Tuning a minibinder against a bacterial alpha/beta hydrolase

The target is a bacterial alpha/beta hydrolase. Its site is mostly helical, with contributions from neighbouring loops and a strand.

Target sequence: MNKILLVPGLHNSGPDHWQSRWHQYFPHWQRMVGLPWDRPDLTVWSAKLASKLRSRRGRAHLVAHSFGALAAITAARQQPDKVASLFIVAPADPARFGLPDELLAGSLKVSAQLVASRNDPWMSFERAEYWSRQWQVPLFDAGEVGHINAQSGHGEWNQGLNLLGTLYRRAEMVVEPTPAVWERRAALSFR

Starting minibinder, 63 residues: MTEAERRRREREALISSLSPEDRALLKKAGIDPDAPDPDGELSDKDIVRTYGLQIIIIDLKNQ

The predicted pose of the binder on its target:
């Protein structure tokens, strides 16, 4: 059973954060707990997330914010068979934590969407474009919307729900049809 | 354009794009995609139904 797993960033997500508001709308979604919320330790965060992924049946759709997005990407590489998609929102730049780019560089082999802000204090838009190319993930330009959190006015974040819905639908459909079935149907319709 | 008008137009676009299968699934779950829009401000439930329809449909299919 593929399920959504919310991955907050540093200091967790307060009750007015879009992750918390969305979880109220969809209470059957899961959310990471027990992370060291005041310590940006990528090794510990990614290990706990990977352990959560191993303990579950099926694949997860990771919906991650800020530092949680770095942990989600790292865990997805550790457990590629356990991740159905990555919704990467306002990732914090690994350089801000003294992490080398090589640690996170490379193509993501999973359906993903990167959402970036033009004035995010945790990652410049130029760095978001660099990561879009490194990860080979489509970049959505959210405009000048700060860090995409409750403080920047993103409590409900309705545009984000649309973006997530599009990714989620696309990722679930990739599991169903095979190219052979599609190719046979196309050949028949040309007659 | 007001926020309310933008929400209404976005909801109408999403509803018009639904397949017959998706519409039937929503109606079976007690969600009427053809119900008229509320006259006043949208509740949190209305906002989710406006912007989260694709998520609702996928979650219903996975249950």
């Amino acid at each position: 059973m593929n399920k959504i797993l919310l991955v907050p960033g540093l200091h967790n997500s307060g009750p007015d954060h879009w992750q918390s508001r969305w979880h109220q709308y969809f209470p059957h979604w899961q959310r990471m707990v027990g992370l060291p919320w005041d310590r940006p330790d990528l090794t510990v965060w990614s290990a706990k997330l990977a352990s959560k992924l191993r303990s579950r049946r099926g694949r997860a759709h990771l919906v991650a914010h800020s530092f949680g997005a770095l942990a989600a990407i790292t865990a997805a590489r550790q457990q590629p068979d356990k991740v159905a998609s990555l919704f990467i929102v306002a990732p914090a730049d690994p350089a801000r934590f003294g992490l080398p780019d090589e640690l996170l560089a490379g193509s993501l082999k999973v359906s993903a969407q990167l959402v970036a802000s033009r004035n995010d204090p945790w990652m410049s838009f130029e760095r978001a474009e660099y990561w879009s190319r490194q990860w080979q993930v489509p970049l959505f330009d959210a405009g000048e919307v700060g860090h995409i959190n409750a403080q920047s006015g993103h409590g409900e974040w309705n545009q984000g729900l649309n973006l997530l819905g599009t990714l989620y639908r696309r990722a679930e459909m990739v599991v169903e049809p095979t190219p052979a079935v599609w190719e046979r149907r196309a050949a028949l319709s040309f007659r | 354009m007001t926020e309310a008008e933008r929400r209404r137009r976005e909801r109408e676009a999403l509803i018009s794009s639904l397949s017959p299968e998706d519409r039937a699934l929503l109606k079976k779950a007690g969600i009427d995609p053809d119900a008229p829009d509320p006259d006043g401000e949208l509740s949190d439930k209305d906002i989710v139904r406006t912007y989260g329809l694709q998520i609702i449909i996928i979650d219903l299919k996975n249950q």

The site joins the target's aromatic Tyr25, Phe26, His28 and Trp29 to a stretch running from Glu156 to Glu172, and the binder meets it with its third helix. Every structure and effect on binding described here is a computed estimate, and none has been measured.

Is the predicted effect of Q54M on affinity positive, negative, or null?

Result: Negative, so the starting design stays. Binder Gln54, in the third helix, rests against target Gly165, whereas the methionine design cannot be placed reliably on the target. Methionine has a similar length but lacks the amide, which suggests that this spot prefers a polar tip.

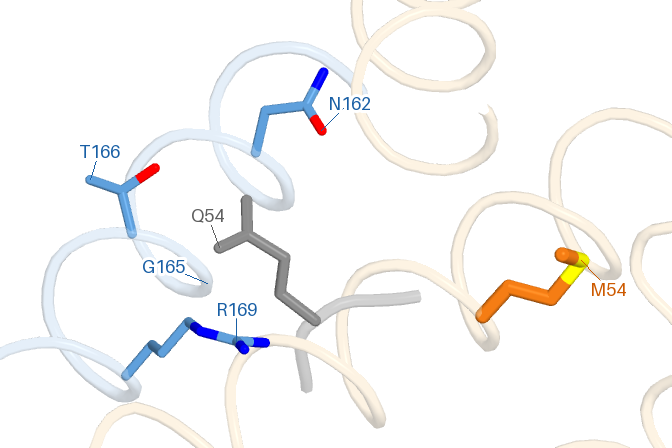
Q54M overlaid on the earlier pose, with the old side chain in gray, the new one in orange, and target Asn162, Gly165, Thr166 and Arg169 in blue. Throughout, dashed lines are the polar contacts of just the one model drawn; some don't hold up in repeat predictions, and the text doesn't count them.

Rate Q54D for predicted binding: helps, hurts, or neutral?

Result: Neutral, and the change is not kept. Binder Asp54 still touches target Gly165 and adds a salt bridge to Arg169. Elsewhere, binder Ile47 gains target Glu156 while binder Tyr51 loses target Asn162. The charge pair may only offset a cost, such as aspartate's weaker tendency to form a helix.

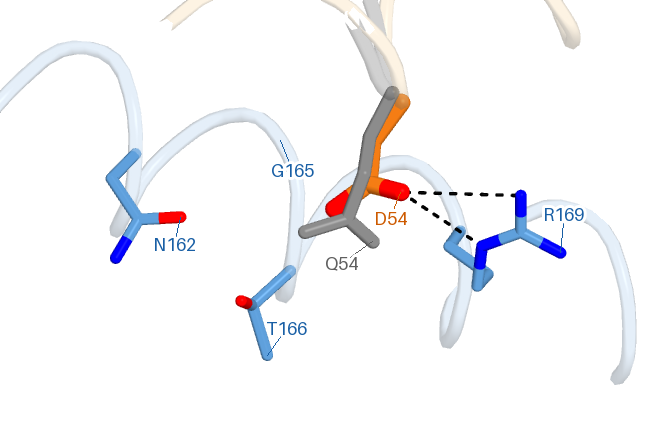
Q54D with target Asn162, Gly165, Thr166 and Arg169.

What happens to modelled binding if we go with I55R?

Result: It gets weaker, so Ile55 stays. This binder isoleucine nestles among target Trp29, Leu164, Gly165 and Tyr168, and with arginine no dependable complex emerges. A long, charged side chain probably suits such greasy surroundings poorly.

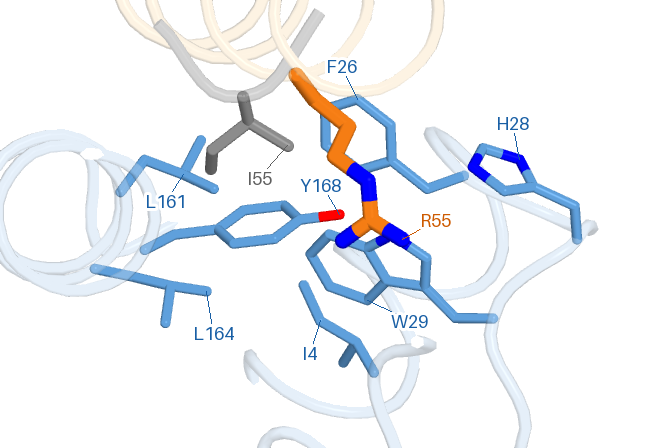
I55R overlaid on the earlier pose, with target residues including Trp29, Leu164 and Tyr168.

Claim: the G52A design and the best design so far are predicted to bind about equally. True or false?

Result: False; G52A is predicted to bind better and is carried forward. Binder Gly52 only grazes target Phe26, while alanine sets a methyl group against it. Binder Ile56 loses its own contact with Phe26, and binder Tyr51 loses target Asn162. Filling a small gap and steadying the helix could both outweigh those losses.

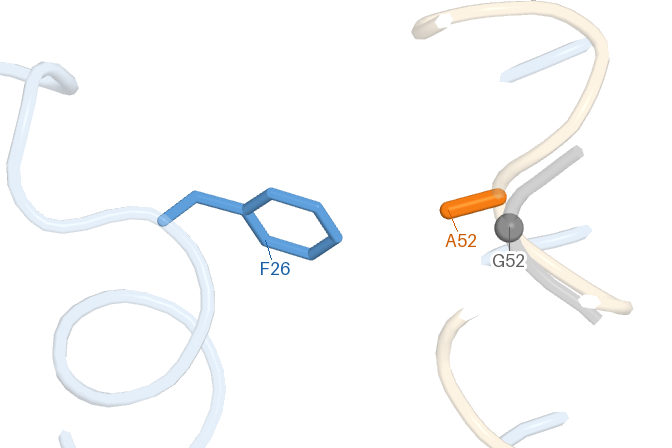
G52A with target Phe26.

Assess whether D59M changes predicted binding to the target.

Result: It does; predicted binding suffers greatly, and Asp59 stays. In the best design so far, binder Asp59 lies against target Tyr168 and hydrogen bonds to it. Methionine leaves the binder's placement uncertain, plausibly because it is a poor substitute for the carboxylate as a hydrogen bond acceptor.

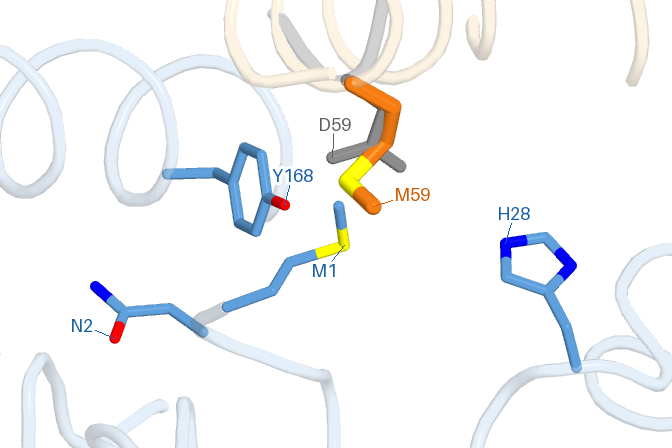
D59M overlaid on the earlier pose, with target Met1, Asn2, His28 and Tyr168.

Is the computed effect of Y51F on affinity positive, negative, or null?

Result: Negative, so the change is dropped. Binder Tyr51 lies against target Asn158 and Leu161, and the phenylalanine design has no trustworthy bound arrangement. Only the hydroxyl is removed, so it seems to matter at this partly polar spot, although no hydrogen bond to the target is evident.

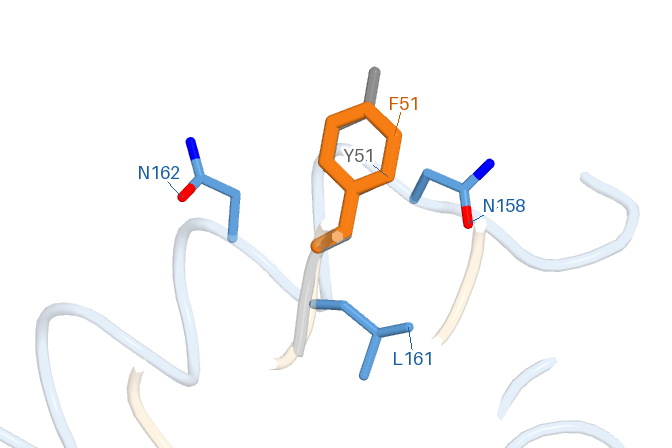
Y51F with target Asn158, Leu161 and Asn162.

Rate K45I for expected binding: helps, hurts, or neutral?

Result: Hurts, and Lys45 stays. Early in the binder's third helix, lysine and isoleucine both touch target Tyr25, but the change costs the distant hydrogen bond between binder Asn62 and target Glu172. Isoleucine branches next to the backbone and may alter how the helix sits.

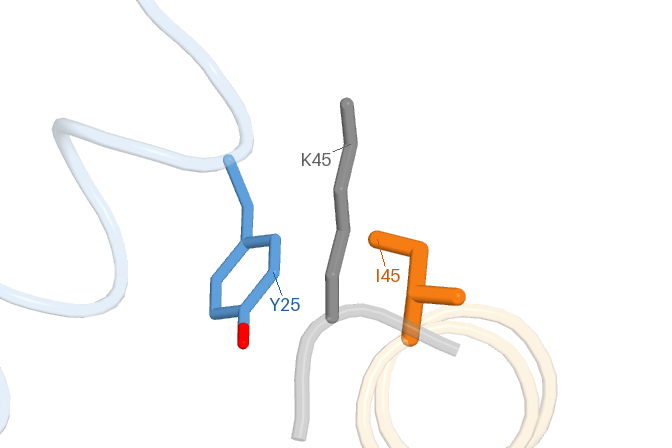
K45I with target Tyr25.

What happens to predicted binding if we go with D59P?

Result: It gets much weaker, and the change is set aside. Proline cannot reproduce the hydrogen bond from binder Asp59 to target Tyr168, and no reliable complex is found. Lacking a backbone NH, it may also disturb the end of the helix.

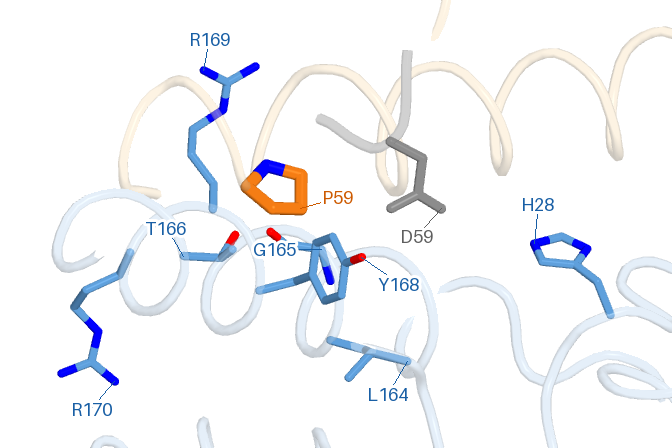
D59P overlaid on the earlier pose, with target residues including His28, Tyr168 and Arg169.

Claim: the K45M design and the best design so far are predicted to bind about equally. True or false?

Result: True, and Lys45 is retained. Binder Met45 touches target Tyr25 just as lysine does. Taken with K45I, this suggests that a flexible, unbranched chain matters more here than a positive charge.

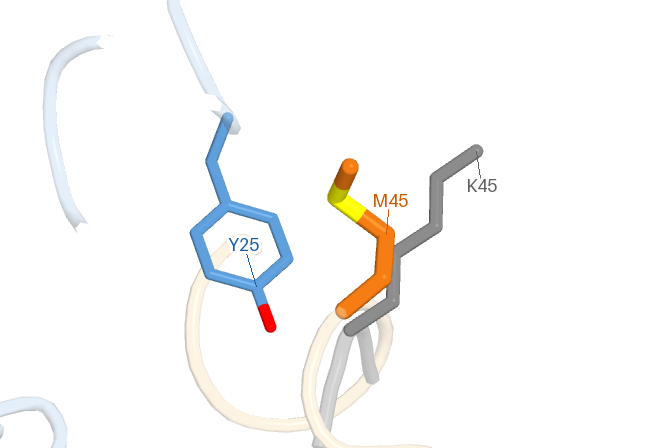
K45M with target Tyr25.

Assess what Y51L does to modelled binding.

Result: Modelled binding suffers badly, so Tyr51 stays. The binder's tyrosine spans target Asn158 and Leu161, while leucine yields no convincing placement. It has neither the flat ring nor the hydroxyl, so hydrophobicity alone appears insufficient.

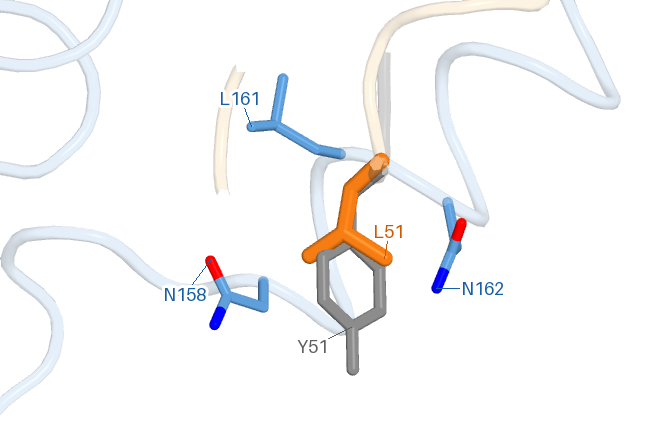
Y51L with target Asn158, Leu161 and Asn162.

Is the predicted effect of D59F on affinity positive, negative, or null?

Result: Strongly negative, and Asp59 stays. A ring at binder position 59 could in principle stack with target Tyr168, but the design finds no dependable position. Methionine, proline and phenylalanine all remove the carboxylate that hydrogen bonds to that tyrosine, making its loss the likely common cause.

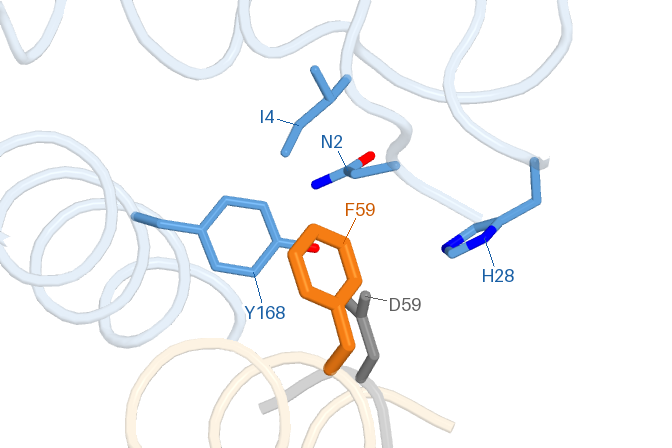
D59F overlaid on the earlier pose, with target Asn2, Ile4, His28 and Tyr168.

Rate V48A for predicted binding: helps, hurts, or neutral?

Result: Helps, making G52A+V48A the best design so far. Before the change, binder Val48 touches target Tyr25, Phe26, Glu156 and Leu161; alanine keeps only Tyr25. The binder shifts, however, bringing its Asp44 against target Glu156, its Arg49 against Phe26 and its Ile55 against Ile4. The smaller side chain may let the whole helix settle more favorably.

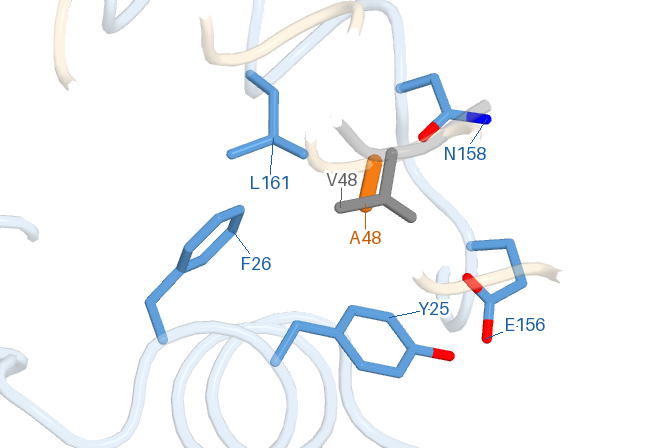
V48A with target Tyr25, Phe26, Glu156, Asn158 and Leu161.

What happens to computed binding if we go with I47Y?

Result: It improves, and G52A+V48A+I47Y becomes the best design so far. At binder position 47, isoleucine and tyrosine alike merely brush target Asn158, and binder Arg49 loses its contact with target Phe26. The contacts do not explain the gain.

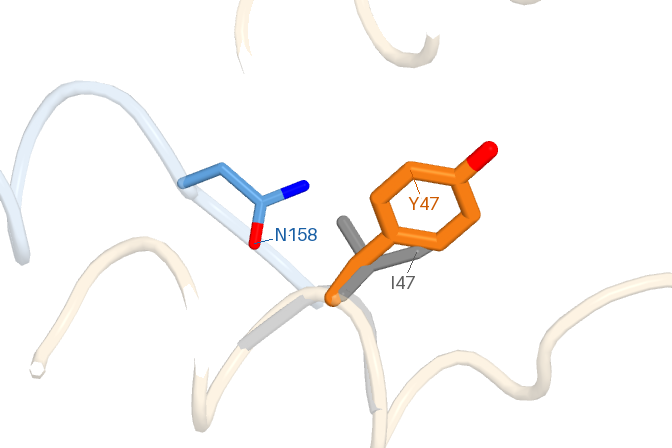
I47Y with target Asn158.

Claim: the S17K design and the best design so far are expected to bind about equally. True or false?

Result: False; S17K is expected to bind far worse and is dropped. Position 17 lies in the binder's first helix, where neither serine nor lysine makes lasting contact with the target. Binder Arg49 regains target Phe26, which hardly accounts for so large a loss. An effect on the binder's own fold is possible.

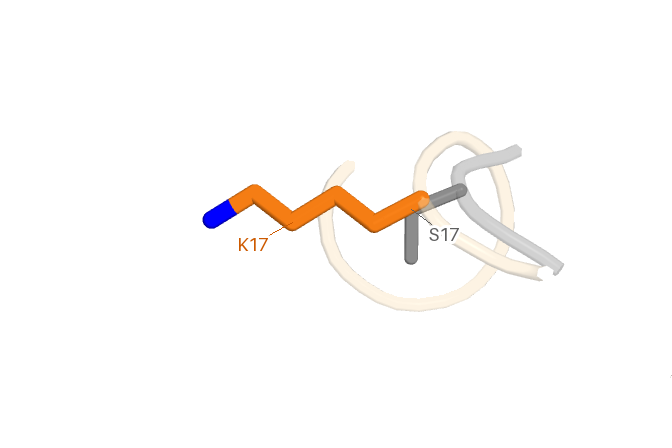
S17K, with no target residue near enough to be drawn.

Assess whether Q54P alters predicted binding to the target.

Result: It does; predicted binding falls sharply, and Gln54 stays. Both glutamine and proline at this binder position touch target Gly165, so the contacts offer no explanation. Proline probably strains the middle of the helix that carries the interface.

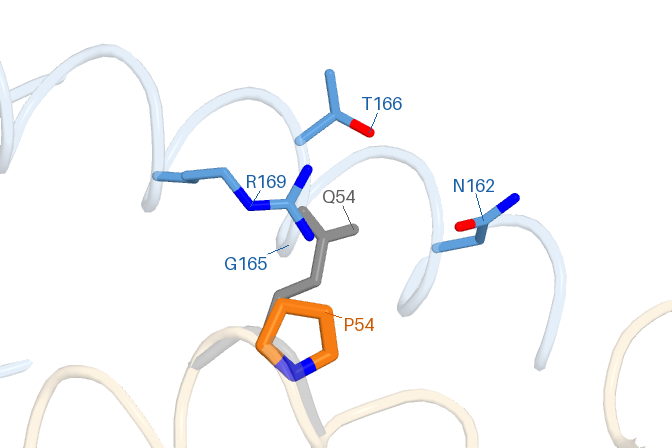
Q54P with target Asn162, Gly165, Thr166 and Arg169.

Is the modelled effect of D44H on affinity positive, negative, or null?

Result: Negative, so Asp44 stays. Binder Asp44 touches target Glu156, placing two negative charges close together. Histidine keeps the contact and removes that repulsion, so the interface leaves the loss unexplained. Aspartate often stabilizes the first turn of a helix and may do so here.

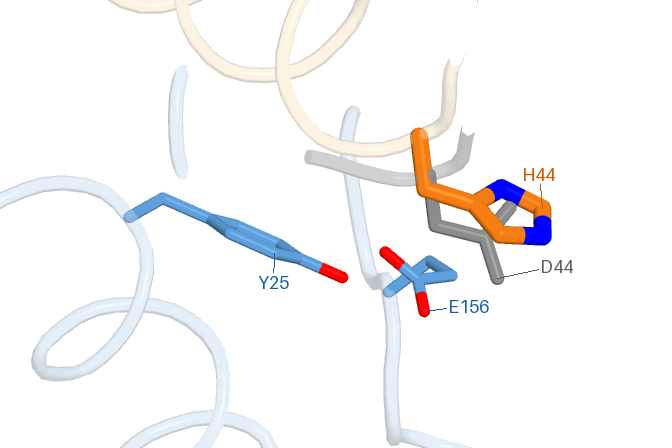
D44H with target Tyr25 and Glu156.

Rate Y51F, now made on G52A+V48A+I47Y, for predicted binding: helps, hurts, or neutral?

Result: Hurts, by a large margin, and Tyr51 is retained. Binder Phe51 keeps the tyrosine's contacts with target Asn158 and Leu161 and adds Asn162, so lost contacts are not the explanation. A setback in two backgrounds points to the hydroxyl, though its role remains unclear.

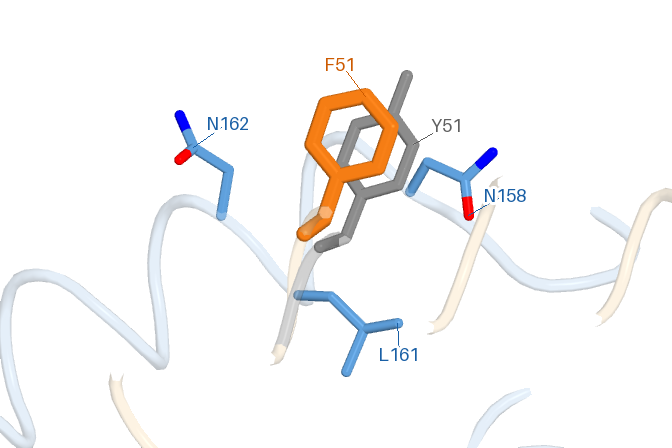
Y51F with target Asn158, Leu161 and Asn162.

The best design overall is I47Y+V48A+G52A. It is predicted to bind far better than the starting design, and its interface is modelled with confidence.

Final sequence: MTEAERRRREREALISSLSPEDRALLKKAGIDPDAPDPDGELSDKDYARTYALQIIIIDLKNQ

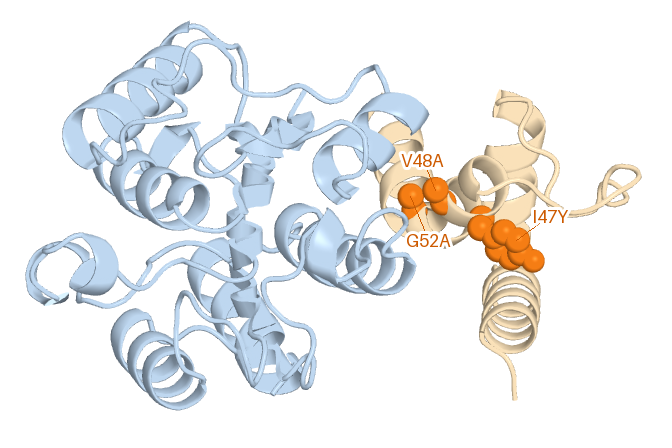
The whole final complex, with the target in pale blue, the binder in pale orange and the side chains from I47Y+V48A+G52A as orange spheres.

For this target, the predictions favor an unbroken helix with a hydrophobic center and polar anchors. Binder Ile55 sits among target Ile4, Trp29, Leu164, Gly165 and Tyr168, while binder Ile58, whose identity is untested, lies along target Tyr168, Arg169 and Glu172. Binder Asp59 hydrogen bonds to target Tyr168, and binder Asn62 to target Glu172. Binder position 51 favors tyrosine, hydroxyl included, against target Asn158 and Leu161.

Facing the target's aromatic patch, alanine is favored at binder positions 48 and 52; in the final model both touch target Phe26, and Ala48 also touches Tyr25. Elsewhere on the binder, position 45 accepts unbranched lysine or methionine, and position 54 accepts polar glutamine or aspartate. Binder Tyr47, Asp44 and Ser17 are preferred to the alternatives tried, for reasons the contacts do not reveal. The predictions argue against proline in the binding helix, arginine at 55, nonpolar replacements at 54 or 59, isoleucine at 45, and phenylalanine or leucine at 51.